The target is a bacterial YCII-related domain-containing protein, and the site on it is a helical face bordered by loops. The binder is an antibody Fv. Every structure and outcome described here is computed, and none is measured.

Target sequence: MLYIIYQEDRDEGAAEIRKQIKPAHLAYLASFESKLVLGGALLAEDGVKRTGSVLILNMGSLAEAEAFSRDEPFRKAGLFKSVKISHMRRGQWNPAAAPATAEGN

Starting design: VH: QITLKESGPTLVKPTQTLTLTCTFSGFSLFSSNIEISWIRQPPGKALEWLASIDFEDDKDNNPSLKSRLTVTKDTSKNQVVLTMTNMDPVDTATYYCARANNAILEIGSFDIWGQGTLVTVSS VL: DIQMTQSPSSLSTSVGDRVTITCRASQDINFVVAWYQQKPGKAPKLLIYAAKKLRSGVASRFSGSGSGTDFTFTISSLQPEDVATYFCQQQYSSRYTFGQGTKLEIK

Folding the sequences together gives this model.
């Protein structure tokens, strides 16, 4: 079952937490490589400042998605001021529309 | 074909600033999870990581070299530049640029290396 | 810094023999370990990443295993072209570190 995790960064100190915790975060995500459908940073209008992140996961239940989120290194370090987890369905799927760059240019 | 190539001076004097350029092709630093690092190897010795810069402009420097290192990128030219100040004979080494792809399927490695450039520091 | 202690420092063995090289991290680095081959005058070549994943185009006689702090690199049947120095490397922290290498020779 698919779950989206929408996360917003805390107002202050987020960049420092991201820099310090990024290696642990990446290793955590890699340990779930068979379940992680999409992951990425949310950006401010300037296209540079990170304001949060989005994950789409294929989990067996909401409880599993919640457990993943509670144990995730960025969240454990206090990076996020809000975390929302929702059950979702894949309606449209066209990754070829963004093949070139991380921002789809 | 993905390639990286180091360019810059092969001989510098003590106290001078070294500037090395990594020119790459076959990929973009705007690509997800791409990171370029500078790594050196003194003759007969282990590899030592110096600095890195990634697709989000996150930078890291080896703290044992303190503020001697600056890494920058020019994405329009497919270049990453290392500047190292106050060169000393102990800094004589082969300098490599190398690419890491930090996507979760490829995590934990430098998958493409330049051929390296030997920089000799002597009077 | 995370220290990567590699052993043995050198190894001499025969074609067809099984080769085992170990690497120990000074702290838990999960599985974020790579293994490289380096021939004299050449850049390192990636063989194994994420402790056990074989890079595309690398011969199947090369393998890796381990997690946490203890990692093993294996050549199942040594070939003449495998004479090189082999390094482990961690990428778990942003301060990447390498093992000092194992020089592999054929008797």
């Amino acid at each position: 079952m698919l779950y989206i995790i929408y996360q917003e960064d805390r107002d202050e100190g987020a960049a420092e937490i991201r820099k310090q915790i990024k290696p642990a975060h990446l290793a955590y995500l890699a340990s779930f490589e068979s379940k992680l459908v999409l992951g990425g940073a949310l950006l401010a209008e300037d296209g540079v400042k990170r304001t949060g992140s989005v994950l789409i996961l294929n989990m067996g239940s909401l409880a599993e998605a919640e457990a993943f989120s509670r144990d995730e290194p960025f969240r454990k370090a206090g990076l996020f001021k809000s975390v929302k987890i929702s059950h979702m369905r894949r309606g449209q799927w066209n990754p070829a529309a963004a093949p070139a760059t991380a921002e789809g240019n | 074909q993905i390639t990286l190539k180091e360019s810059g001076p092969t001989l510098v004097k003590p106290t001078q600033t070294l500037t090395l350029t990594c020119t790459f092709s076959g990929f973009s630093l705007f690509s997800s999870n791409i990171e370029i690092s500078w790594i050196r190897q003194p003759p007969g010795k282990a590899l030592e990581w110096l600095a890195s810069i990634d697709f989000e402009d996150d930078k890291d420097n080896n703290p044992s070299l303190k503020s001697r290192l600056t890494v920058t990128k020019d994405t329009s030219k497919n270049q990453v530049v290392l500047t190292m100040t106050n060169m000393d004979p102990v800094d004589t080494a082969t300098y490599y640029c190398a690419r890491a792809n930090n996507a979760i399927l490829e995590i934990g490695s430098f998958d493409i290396w330049g051929q390296g450039t030997l920089v000799t520091v002597s009077s | 810094d995370i220290q990567m202690t590699q052993s043995p420092s050198s190894l001499s063995t025969s074609v067809g023999d099984r080769v085992t090289i170990t690497c120990r991290a000074s702290q838990d680095i999960n599985f974020v370990v790579a293994w490289y081959q380096q021939k004299p005058g050449k850049a390192p070549k990636l063989l194994i990443y994420a402790a056990k994943k074989l890079r595309s185009g690398v011969a199947s006689r090369f393998s890796g295993s381990g997690s946490g702090t203890d990692f093993t690199f294996t050549i199942s049947s040594l070939q003449p072209e495998d004479v090189a120095t082999y390094f482990c490397q961690q990428q778990y922290s942003s301060r990447y570190t390498f093992g000092q290498g194992t020089k592999l020779e054929i008797k």

Numbering is sequential along each chain. H: and L: mark the antibody's heavy and light chains, and target residues have no prefix. The site offers positive charges at K19, K22 and R50, a largely nonpolar surface from P23 to L36 interrupted by E33, and a loop carrying T101 and A102. Each candidate is built on and compared with the reference, the best design so far.

## Candidate 1

With F to S at position H:30, S to A at H:32, I to L at H:104 and S to H at L:94, predicted binding is stronger. H:A32 and L:H94 rest against A102 and P23, which the serines only grazed. H:S30 keeps the backbone hydrogen bond with A102, and H:L104 still meets L29, A30, E33 and L36. The closer packing may outweigh two losses, H:I107's contact with A30 and L:K53's salt bridge with E33. All four swaps enter the reference.

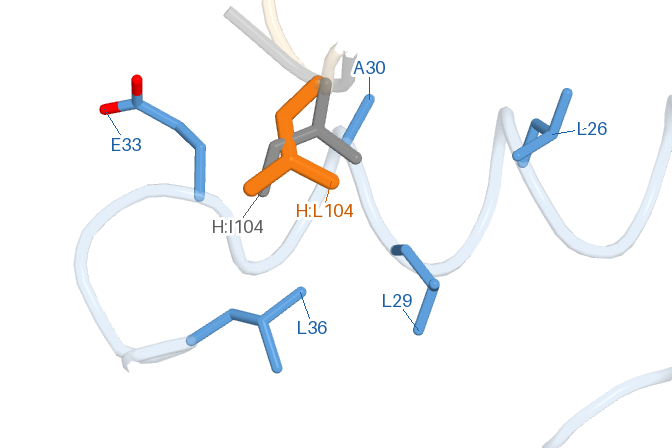
I to L at position H:104, with the old side chain gray, the new one orange and target residues L29, A30, E33 and L36 blue. Only one of the repeated predictions is pictured each time, with dashes for its possible hydrogen bonds; the text goes by what most predictions agree on, which may be fewer bonds.

## Candidate 2

Combining F to R at position H:55, D to N at H:58, N to Q at H:102 and Y to N at L:92 scores far below the reference. No reliable pose emerges. Plausible costs include neutralizing H:D58, which pairs with K22 and R50, and removing the aromatic rings that lie against A102 and A27.

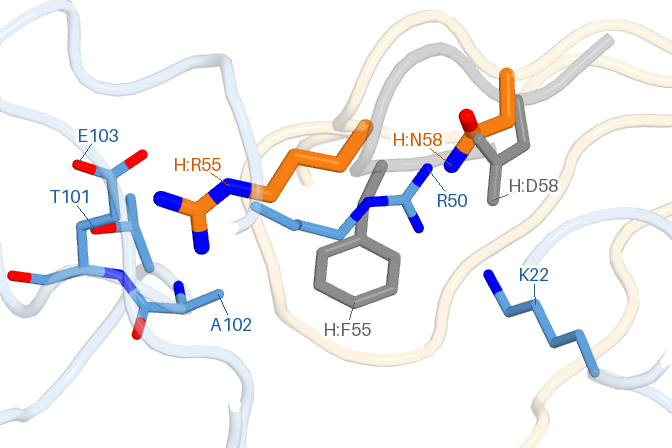
F to R at position H:55 and D to N at H:58, overlaid on the reference pose near K22, R50 and A102.

## Candidate 3

A to D at position H:32 makes the modelled interaction much weaker. Where alanine rested on A102, aspartate hydrogen-bonds to its backbone. However, H:S30 loses its own bond to A102, H:F55 leaves that residue, and H:E56 parts from K22. The charged group seems to disturb more than it adds.

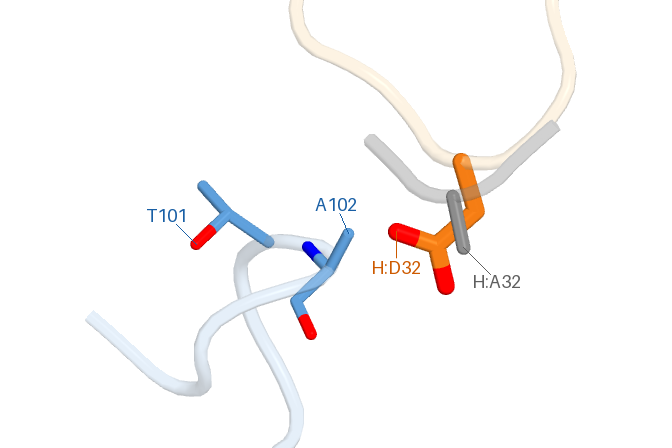
A to D at position H:32, beside T101 and A102.

## Candidate 4

After D to Y at position H:54, L to H at H:105, V to Y at L:32 and H to V at L:94, predicted affinity is far lower. The antibody cannot be placed with confidence. Tyrosine cannot reproduce H:D54's salt bridge with K22, which may matter, although the residues facing E33, A27 and P23 change too.

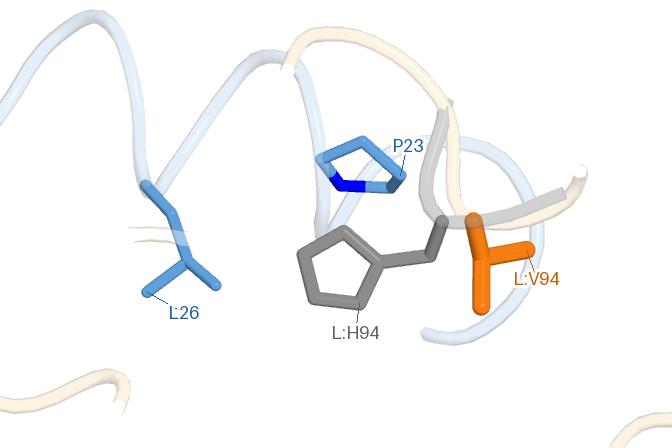
H to V at position L:94, overlaid on the reference pose near P23 and L26.

## Candidate 5

The calculation strongly disfavors L to E at position H:104. Leucine lies against L29, A30, E33 and L36, whereas glutamate yields no dependable pose. A carboxylate here would probably shed water among nonpolar neighbors while being repelled by E33.

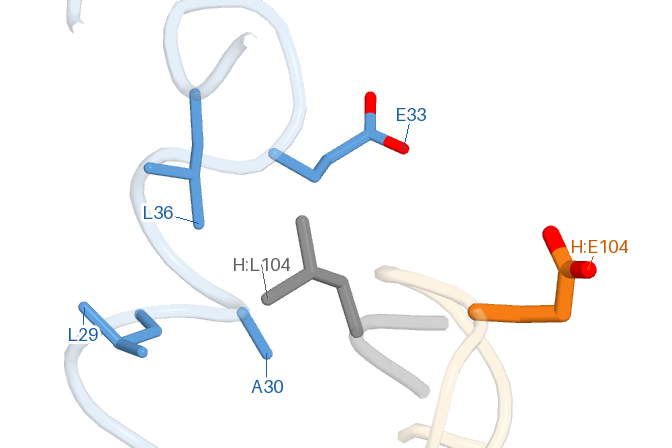
L to E at position H:104, overlaid on the reference pose among L29, A30, E33 and L36.

## Candidate 6

Pairing S to K at position H:30 with Y to V at L:92 scores above the reference. Lysine keeps the T101 contact and the A102 hydrogen bond, whose main-chain origin may explain why such different residues fit. L:V92 gives up tyrosine's contact with A27 and only brushes P23. Meanwhile H:L105 gains A30 and H:L104 loses L29. These contacts do not clearly explain the improvement. Both swaps are carried forward.

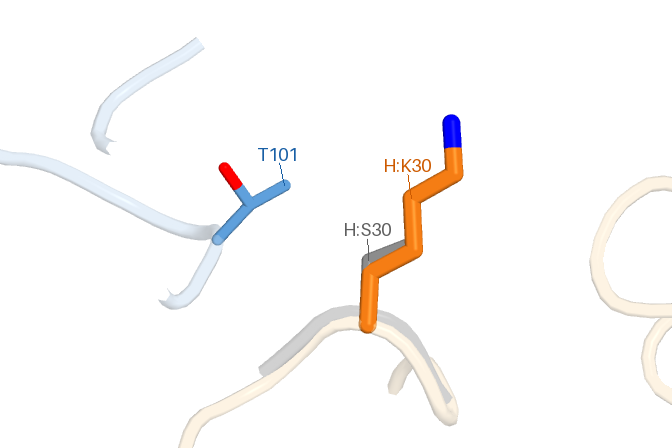
S to K at position H:30, beside T101.

## Candidate 7

With F to Y at position H:55, A to S at H:100, N to D at H:102 and I to V at H:107, predicted binding is much weaker. The pose is uncertain. Shortening H:I107, which covers L26 and A27, or placing a charge near L26 could each spoil the nonpolar fit.

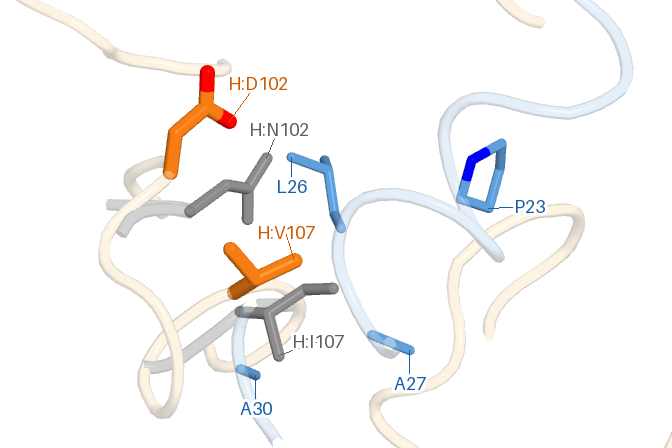
I to V at position H:107 and N to D at H:102, overlaid on the reference pose near L26 and A27.

## Candidate 8

K to R at position L:53 leaves predicted affinity essentially unchanged. Lysine has no stable target contact in the reference, and arginine only just reaches E33, apparently too loosely to matter. The swap is not kept.

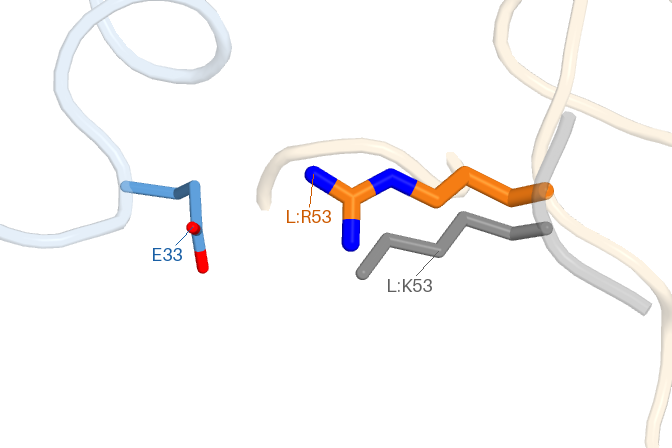
K to R at position L:53, near E33.

## Candidate 9

Together, D to Q at position H:58 and F to N at L:31 score far below the reference, with no trustworthy pose. One swap removes a charge paired with K22 and R50, the other a ring lying on A30 and S31. Either or both could be responsible.

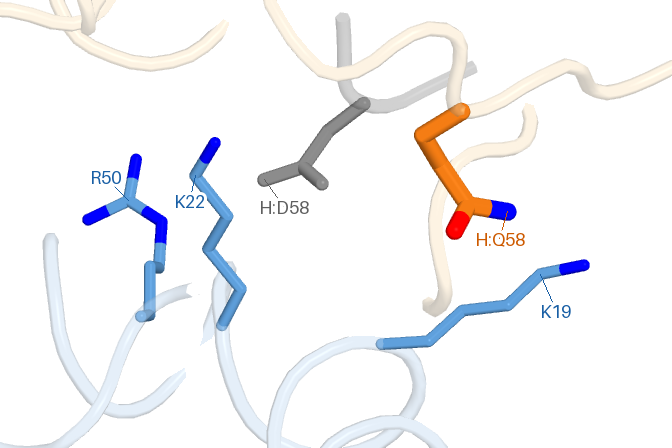
D to Q at position H:58, with K19, K22 and R50.

## Candidate 10

The combination of L to I at position H:105, F to L at H:110, R to Q at L:55 and R to S at L:95 is strongly disfavored by the calculation. H:I105 retains E33 but loses A30. The H:E56 salt bridge with K22 and the H:I107 contact with L26 also disappear, though H:L104 and L:V32 gain packing. The other three swapped positions make no stable target contact before or after, but might influence loop shape.

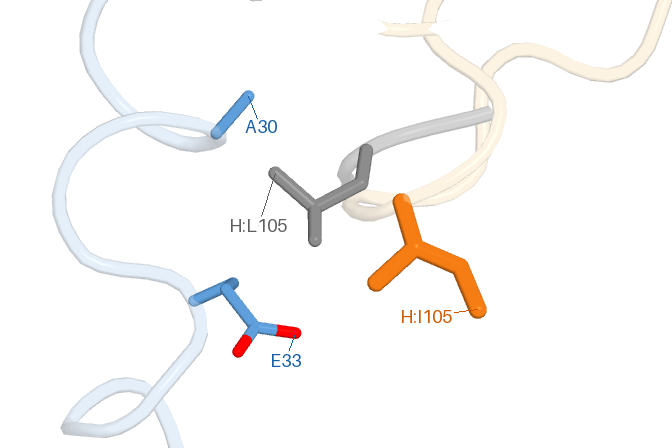
L to I at position H:105, beside A30 and E33.

## Candidate 11

With E to R at position H:56, L to N at H:104, L to F at H:105 and S to D at L:93, the modelled interaction gets much weaker. H:R56 replaces salt bridges to K22 and R50 with a positive charge close to R50, a likely repulsion. The pose shifts, H:N104 disengages, and H:K30 and H:A32 lose their hold on the T101–A102 loop. H:F105 spreads across L29, A30, E33 and L36, evidently without compensating.

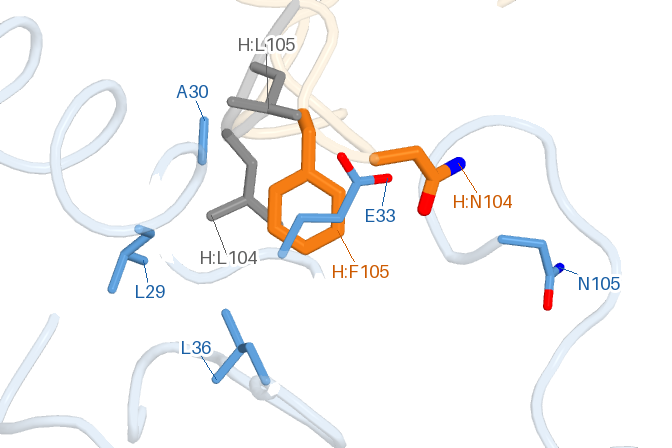
L to F at position H:105 and L to N at H:104 near L29, A30, E33 and L36, with the old binder overlaid on the new pose.

## Candidate 12

D to Y at position H:60 gives higher predicted affinity. The aspartate, paired with K19 in the starting design, has no stable partner in the reference. Tyrosine lies against K19 and hydrogen-bonds to its backbone, suggesting that a ring with a hydroxyl engages this lysine better than a short acid does. This candidate becomes the reference.

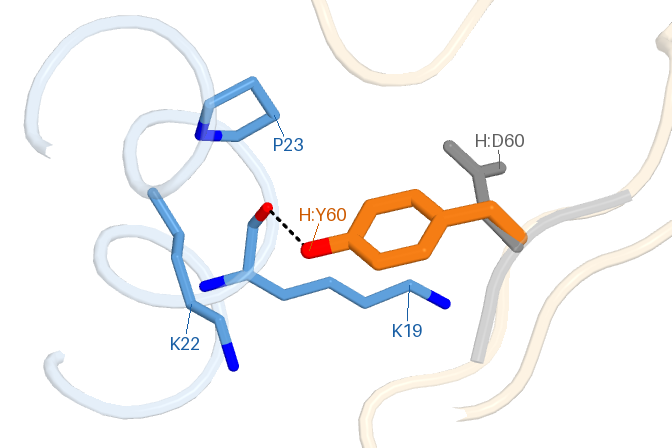
D to Y at position H:60, with K19, K22 and P23.

## Candidate 13

When E to D at position H:56 accompanies L to T at H:105, predicted binding is weaker. Aspartate preserves the salt bridges with K22 and R50, and L:K53 regains its bridge with E33. The smaller, more polar threonine keeps E33 but loses A30, making it the likelier cause, though neither swap is tested alone.

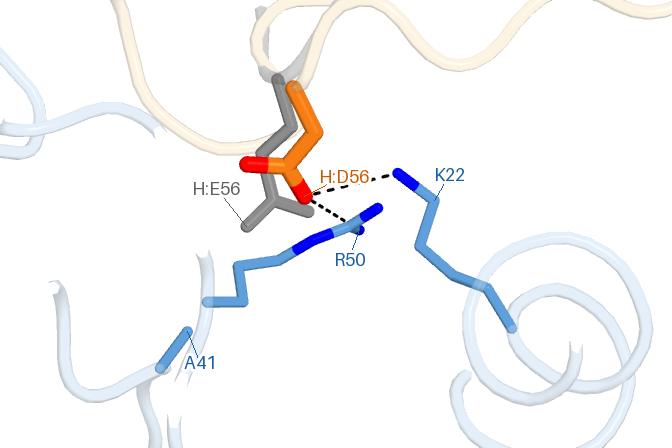
E to D at position H:56, with K22, A41 and R50.

## Candidate 14

I to M at position H:34 scores about level with the reference. Neither side chain makes lasting contact with the target, which fits the neutral result. Isoleucine stays.

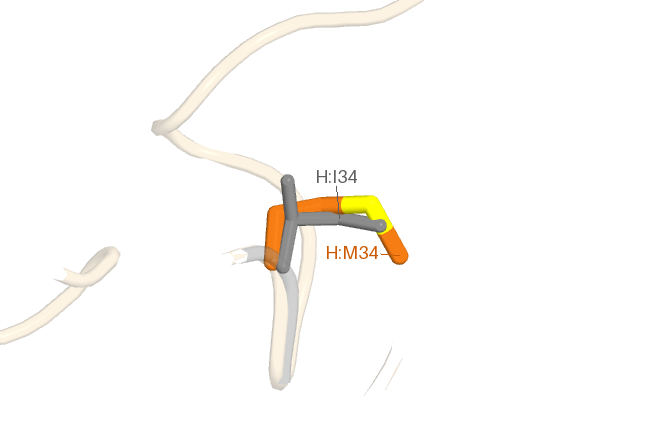
I to M at position H:34, with no target residue close enough to draw.

## Candidate 15

Following F to W at position H:55, E to D at H:56, Y to D at H:60 and L to Y at H:104, predicted affinity is far lower. No convincing pose is found. The tyrosine that holds K19 is gone, and the larger side chains may crowd A102 and E33, but these effects cannot be separated.

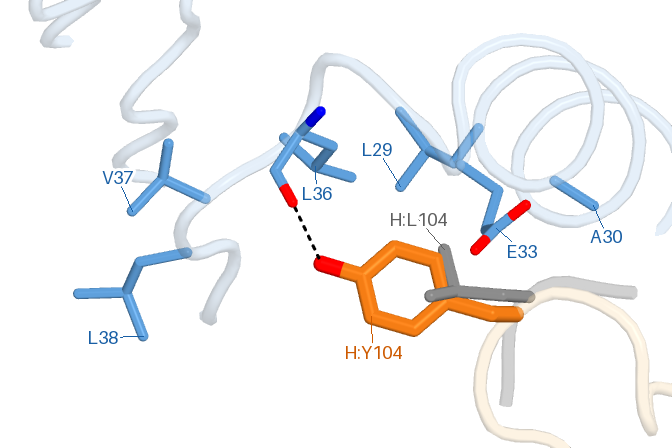
L to Y at position H:104, with L29, A30, E33 and L36.

## What the predictions favor

The best design is candidate 12, which scores far above the start and has a confidently predicted interface. It carries the new residues H:K30, H:A32, H:Y60, H:L104, L:V92 and L:H94.

Final sequence: VH: QITLKESGPTLVKPTQTLTLTCTFSGFSLKSANIEISWIRQPPGKALEWLASIDFEDDKYNNPSLKSRLTVTKDTSKNQVVLTMTNMDPVDTATYYCARANNALLEIGSFDIWGQGTLVTVSS VL: DIQMTQSPSSLSTSVGDRVTITCRASQDINFVVAWYQQKPGKAPKLLIYAAKKLRSGVASRFSGSGSGTDFTFTISSLQPEDVATYFCQQQVSHRYTFGQGTKLEIK

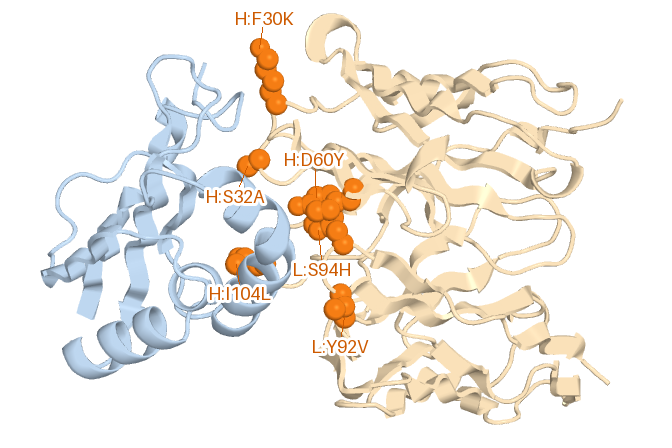
The final complex, with the target pale blue, the binder pale orange and side chains that differ from the start as orange spheres.

The predictions favor acids at H:54, H:56 and H:58 facing K22 and R50, with tyrosine at H:60 against K19. Along the helix they favor nonpolar side chains: leucines at H:104 and H:105, isoleucine at H:107 and phenylalanine at L:31, while L:H94 meets P23. At the T101–A102 loop, H:30 supplies a backbone hydrogen bond and tolerates varied side chains, supported by packing from the small H:A32 and aromatic H:F55.

The clearest things to avoid are aspartate at H:32 and glutamate at H:104, each strongly disfavored on its own. Removing or reversing a charge in the acidic cluster, or trimming the side chains that cover L26 and A30, also appears unfavorable in the predictions, although that evidence comes only from combined swaps.